Side-chain replacements in a minibinder for a phage tail protein

The target is a phage tail protein from Morganellaceae.

Target sequence: MSLKSSLLKAAPHVEEHSILGATVFIRRLTIAELDEYEHDLQEAQKTGFSSDASKAGAKLILKAICDKTGKALPTKDLPTADELIQAHDTPTLLAAMSFVQRFSYGSVEEAQKN

Starting binder sequence: MSEEEKEELYEELLEVAREALEEAGIDFEKFREQVEKQLRRYVEYLAENGIIFEDAEASVFRGRRGAVILQIFNKNFFIRLYLRPNN

Predicted starting complex, target first:
């Protein structure tokens, strides 16, 4: 295996958690995935449609859900972001969003380190 | 929703936002214009959907490159503000 391939081969950090009433595996998102999430939030603020911001959070959750090895699940095995928003009350959905955010971004203490 | 009711909702959300940011150690004045602008849009959305304001909670999360994600919610609504530092 080349050095390039080795550097690109992720060693995913995966944990099993109860999220949205289901036991699922959650992985840490890459920097590129987190930038996409923040881009979605930035776009939502430009349009003023609050549903776009909620959809961005739901997409974040769905992207973090994986199998036990950290590989993405087939799209057909997951709900859409809209279905997820319609299925859960606000506190439940917010708790899941917050967990996935903390899991991927790390603690405030880690974010402040150089 | 009447204009008076929208203004009252806006003022309540603004106060929740200010308190949450200050509690998180974030200077509200740095982000005031963004907060006010986004809250006005959310008030129109809530009014159009007949969502009634009740005791709301807030949470604050720091994003990348100094961004702030402010969430205001109760059992009836969930709104998110993405606040960027000045460039």
């Amino acid at each position: 295996m080349s050095l390039k391939s080795s550097l690109l081969k992720a060693a995913p950090h995966v944990e099993e958690h109860s999220i949205l009433g289901a036991t699922v595996f959650i992985r840490r998102l890459t920097i590129a995935e987190l930038d996409e999430y923040e881009h979605d939030l930035q776009e939502a603020q430009k349009t003023g449609f609050s549903s776009d911001a909620s959809k961005a959070g739901a997409k974040l959750i769905l992207k973090a859900i994986c199998d036990k090895t950290g590989k993405a699940l087939p799209t057909k095995d997951l709900p859409t972001a809209d279905e997820l928003i319609q299925a859960h009350d606000t506190p439940t959905l917010l708790a899941a969003m917050s967990f996935v955010q903390r899991f991927s971004y790390g603690s405030v203490e880690e974010a402040q380190k150089n | 929703m009447s204009e008076e009711e929208k203004e009252e909702l806006y003022e309540e959300l603004l106060e929740v936002a200010r308190e949450a940011l200050e509690e998180a150690g974030i200077d509200f004045e740095k982000f005031r214009e963004q907060v006010e602008k986004q809250l006005r849009r959310y008030v129109e959305y809530l009014a159009e959907n007949g969502i009634i304001f009740e005791d709301a909670e807030a949470s604050v999360f720091r994003g990348r490159r100094g961004a702030v994600i402010l969430q205001i919610f109760n059992k009836n609504f969930f709104i998110r503000l993405y606040l960027r530092p000045n460039n």

All structures and binding outcomes here are computed predictions, and none has been tested at the bench.

The replacement p.Gly63Phe, applied to the starting binder, yields a looser predicted binder. Gly63, in the binder's first strand, only grazes target Glu38 and Tyr105. With phenylalanine the complex cannot be modelled reliably, which suggests there is little room for a ring.

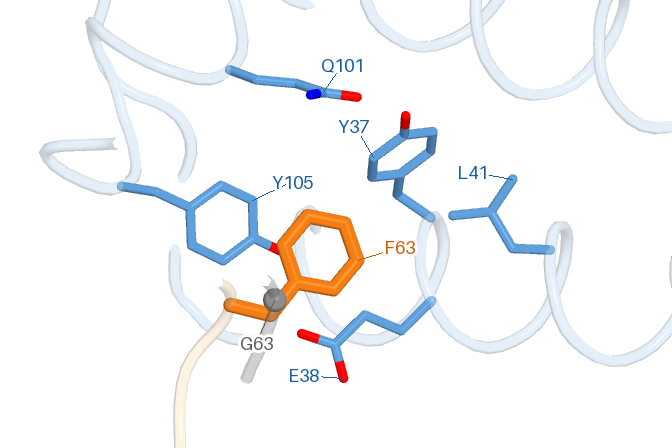
The p.Gly63Phe site, with the old residue gray, the new one orange, and target residues including Glu38 and Tyr105 blue. Throughout, dashed lines are the polar contacts of just the one model drawn; a bond that most other predictions lack is treated as absent in the text.

The p.Phe73Gln mutant looks like a wash in the prediction. At this second-strand position, glutamine rests against target Leu94 as phenylalanine does, so the ring seems dispensable. Binder Ile69 also gains contact with target Tyr105, but the parent sequence, meaning the best design so far, stays unchanged.

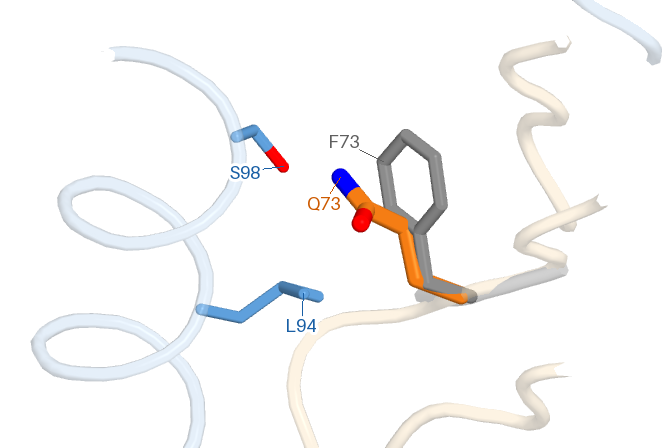
An overlay of p.Phe73Gln beside target Leu94 and Ser98.

The p.Asn74Thr variant's predicted affinity is lower than that of the parent sequence. The binder's loop residue Asn74 just brushes target Thr90, yet threonine leaves the binding arrangement uncertain. So faint a contact does not explain the loss.

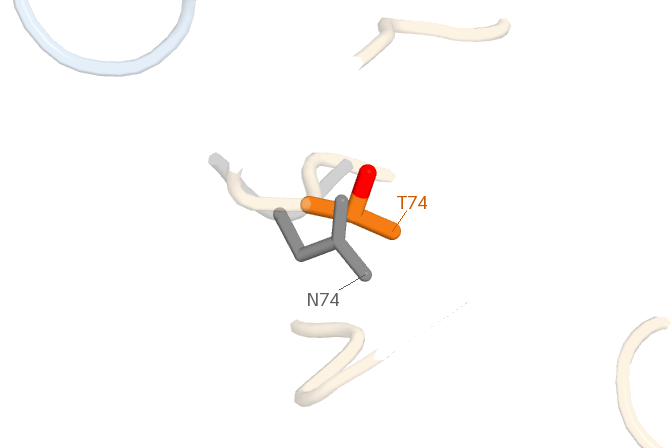
The p.Asn74Thr variant on the parent's pose, with no target residue close enough to draw.

Versus the parent sequence, p.Gly63Ser is predicted to bind worse. Even this small side chain near target Glu38 and Tyr105 leaves no dependable placement. The site may need glycine's tiny size or its backbone freedom.

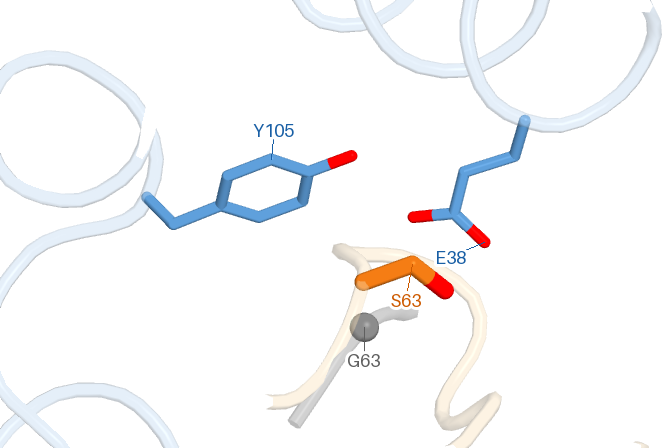
The p.Gly63Ser variant on the parent's pose, near target Glu38 and Tyr105.

Put simply, p.Phe78Asn is expected to make this binder stick about as before. Phe78, in the binder's third strand, lies against target Thr90, Leu94 and Met97, while asparagine keeps only Leu94. The wider coverage apparently adds little, though the parent sequence retains phenylalanine.

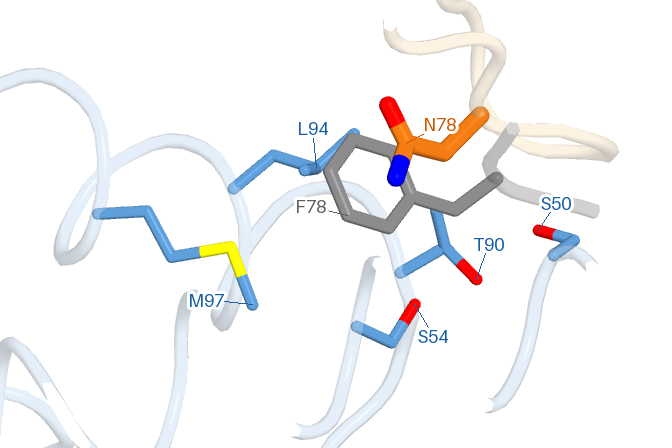
The p.Phe78Asn site with target Thr90, Leu94 and Met97.

Applying p.Arg64Lys yields a looser binder in the model. Arg64, in the binder's first strand, nestles against target Ile31, forms a salt bridge with Asp35 and makes a backbone hydrogen bond to Glu38. Lysine keeps the charge but gives no convincing complex, so arginine's broad, flat tip probably matters too.

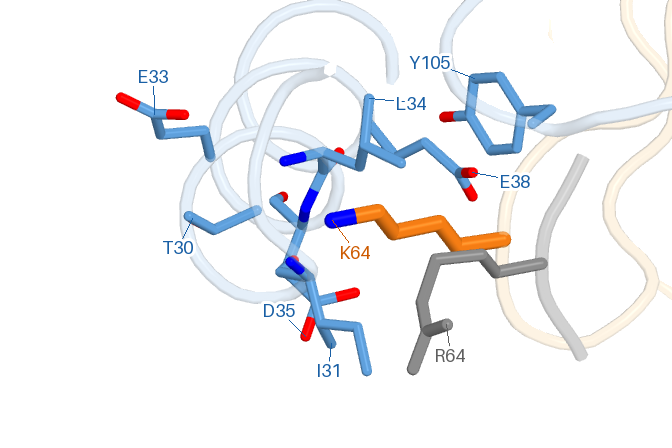
The p.Arg64Lys variant on the parent's pose, near target Ile31, Asp35 and Glu38.

Honestly, the p.Phe77Asp mutant looks like a large predicted improvement, and it becomes the parent sequence. The binder's loop residue Phe77 hardly reaches target Thr90, and aspartate makes no lasting target contact. Elsewhere, binder Arg41, Tyr42 and Tyr45, all in the second helix, gain packing against target Phe49. The benefit may be indirect, with a polar loop residue letting the binder settle differently.

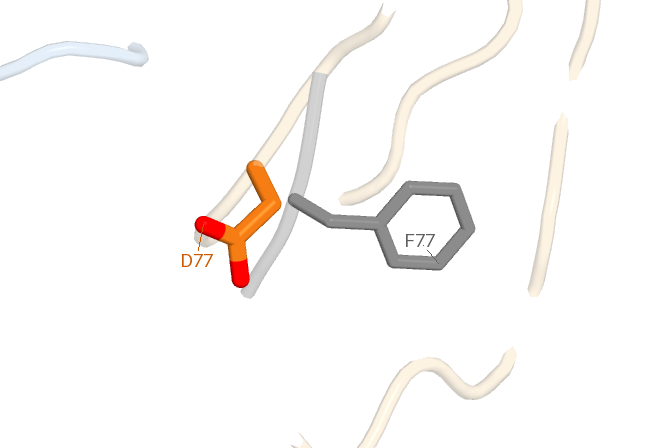
An overlay of p.Phe77Asp, with no target residue close enough to draw.

The computed affinity of p.Arg65Tyr is lower than that of the new parent sequence. The binder's loop residue Arg65 forms a salt bridge with target Asp35, which neutral tyrosine merely skims. Binder Arg64 also loses its packing on Asp35. This acidic spot seems to favor a second positive partner.

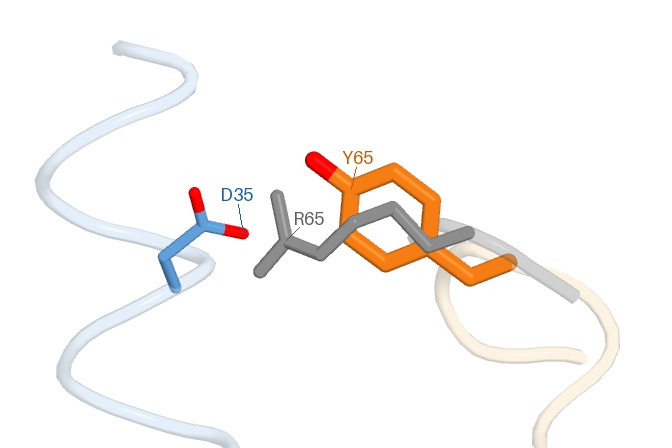
The p.Arg65Tyr site beside target Asp35.

Versus the parent sequence, p.Tyr82Ser binds far worse in the prediction. Tyr82, in the binder's third strand, lies across target Glu38, Leu41 and Gln42, with a hydrogen bond to Glu38 and a backbone one to Gln45. Serine cannot span that surface, which may be why this design finds no reliable fit.

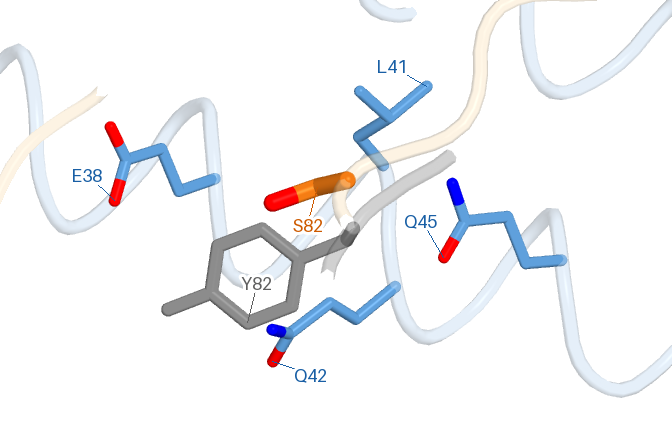
The p.Tyr82Ser site with target Glu38, Leu41, Gln42 and Gln45.

The replacement p.Tyr82Asn is expected to make this binder stick far less tightly. Asparagine can form hydrogen bonds but lacks the ring that covers target Leu41 and Gln42, and the binder's placement is again doubtful. In this parent sequence, polarity alone appears insufficient.

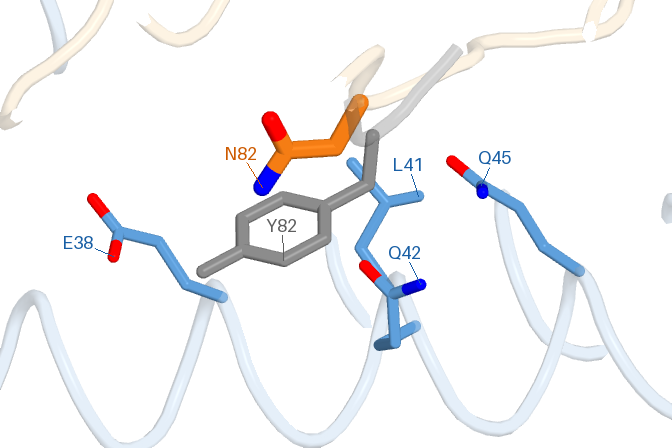
The p.Tyr82Asn site with target Glu38, Leu41, Gln42 and Gln45.

Introducing p.Gly63Glu yields a much looser predicted binder, with no trustworthy complex. Glutamate adds bulk where glycine sits close to target Glu38 and Tyr105. Repulsion from Glu38 could contribute, but since neutral phenylalanine and serine also fare worse, crowding or backbone strain is the likelier shared cause.

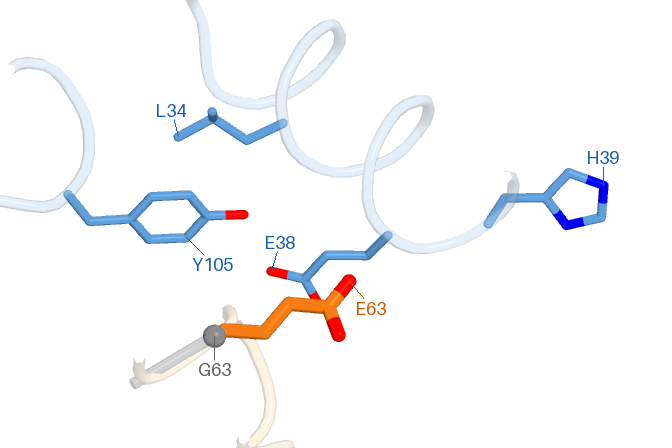
The p.Gly63Glu variant on the parent's pose, near target Leu34, Glu38 and Tyr105.

The p.Val60Pro mutant looks about even with the parent sequence in the model and is not kept. Neither residue engages the target consistently from this first-strand position, and a new contact between binder Arg80 and target Leu41 brings no clear benefit. Proline often disrupts strands, but seems tolerated here.

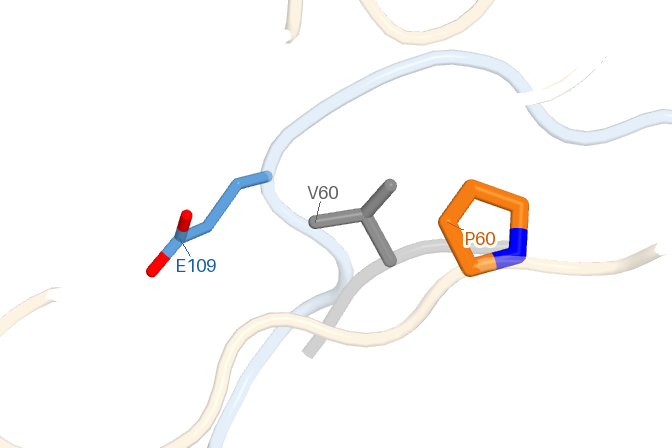
The p.Val60Pro site with target Glu109.

The p.Arg41Tyr variant's predicted affinity is far lower than that of the parent sequence. Binder Arg41 hydrogen-bonds to the backbone of target Gln45 and leans on Phe49. Tyrosine leaves the docking unresolved, perhaps because a rigid ring cannot do both jobs of a long, flexible arginine.

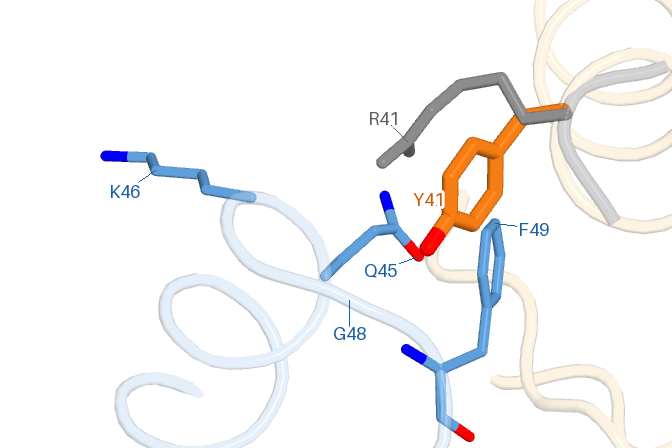
The p.Arg41Tyr variant on the parent's pose, near target Gln45 and Phe49.

Against the parent sequence, p.Gln71Leu is computed to bind far worse. Gln71, in the binder's second strand, hydrogen-bonds to target Ser98 and Gln101. Leucine is similar in size but has no polar group to offer them, a plausible reason why no credible complex emerges.

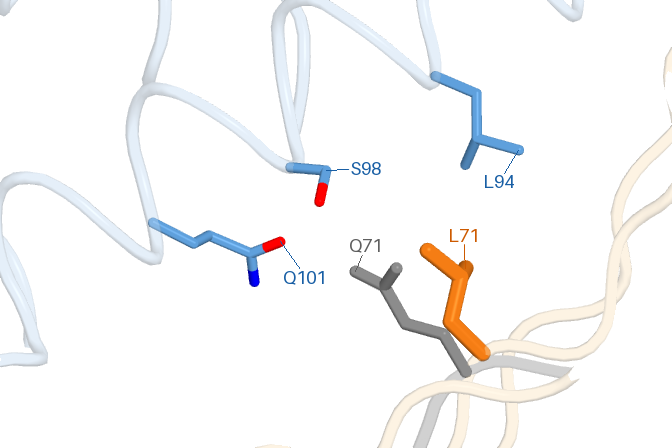
The p.Gln71Leu site with target Leu94, Ser98 and Gln101.

Put simply, p.Arg80Val makes this binder stick more tightly in the prediction, and it joins p.Phe77Asp in the parent sequence. Arg80, in the binder's third strand, hydrogen-bonds to target Tyr37, Gln101 and the backbone of Ala53. Valine trades those bonds for packing against target Leu41 and Ala53. A compact, strand-friendly hydrophobic residue may suit this patch better than a charge that must shed water to fit.

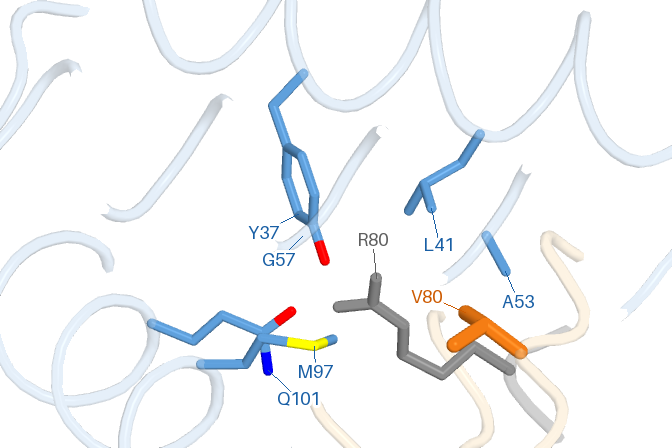
The p.Arg80Val site with target Tyr37, Leu41, Ala53 and Gln101.

Applied to this binder, p.Tyr82Gly yields predicted binding roughly equivalent to that of the parent sequence, which keeps tyrosine. The ring's contacts vanish, but glycine makes backbone hydrogen bonds to target Gln42 and Gln45. Binder Gln38, Arg41 and Tyr42 gain contacts with target Gln45, Gly48 and Ser50 respectively, while binder Arg64, Gln71 and Val80 lose some of theirs. This rearrangement may compensate. Serine and asparagine were tried alongside Arg80, so the tolerance could come from glycine itself or from Val80.

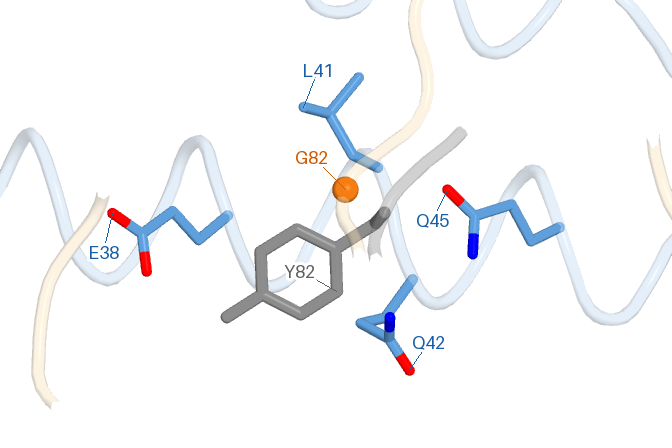
The p.Tyr82Gly site with target Glu38, Leu41, Gln42 and Gln45.

The p.Ser59Glu mutant looks like an improvement in the model and is carried forward. Ser59, in the binder's first strand, has no stable target partner, whereas the longer, negative glutamate forms a salt bridge with target Arg102. That pairing likely explains the gain, although binder Gln71 also shifts its hydrogen bond from target Gln101 to Ser98.

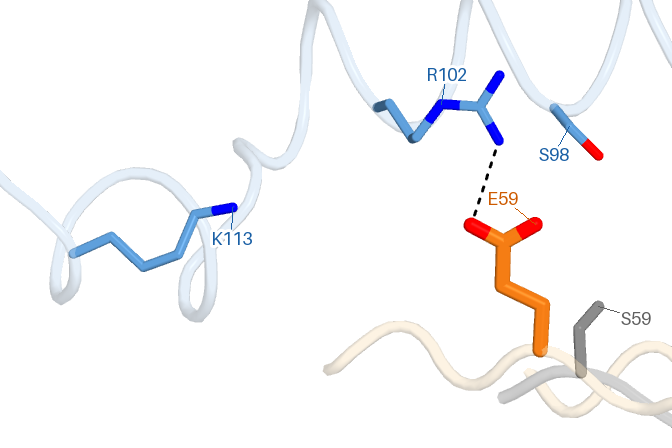
The p.Ser59Glu site with target Ser98, Arg102 and Lys113.

The best design overall is p.Ser59Glu/p.Phe77Asp/p.Arg80Val, which has a confidently modelled interface and is predicted to bind far better than the start.

Final binder sequence: MSEEEKEELYEELLEVAREALEEAGIDFEKFREQVEKQLRRYVEYLAENGIIFEDAEAEVFRGRRGAVILQIFNKNDFIVLYLRPNN

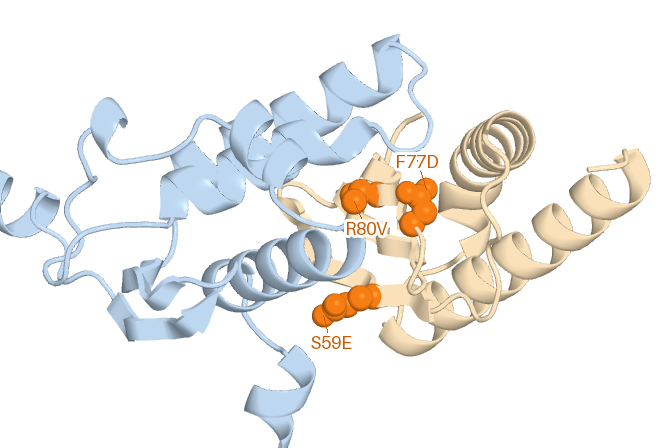
The final complex, with the target pale blue, the binder pale orange and the replaced side chains as orange spheres.

For this target, the predictions favor a binder that pairs charges around a hydrophobic contact surface. They prefer arginines at binder positions 64 and 65 for target Asp35, and glutamate at 59 for target Arg102. Binder Arg41 and Gln71 supply hydrogen bonds to the target's Gln45 backbone and Ser98. A small hydrophobic side chain at binder position 80 suits target Leu41 and Ala53, and aspartate is strongly preferred to phenylalanine at binder position 77 despite having no steady partner.

Binder Phe73 and Phe78 cover target Leu94, though each tolerates the polar replacement tried. Binder Tyr82 fits target Glu38, Leu41 and Gln42, with glycine a comparable option alongside Val80. Within the binder, the predictions argue against adding a side chain at Gly63, swapping Arg64 for lysine, or putting tyrosine at 41 or 65, leucine at 71 or threonine at 74. They also disfavor serine and asparagine at 82, at least alongside Arg80.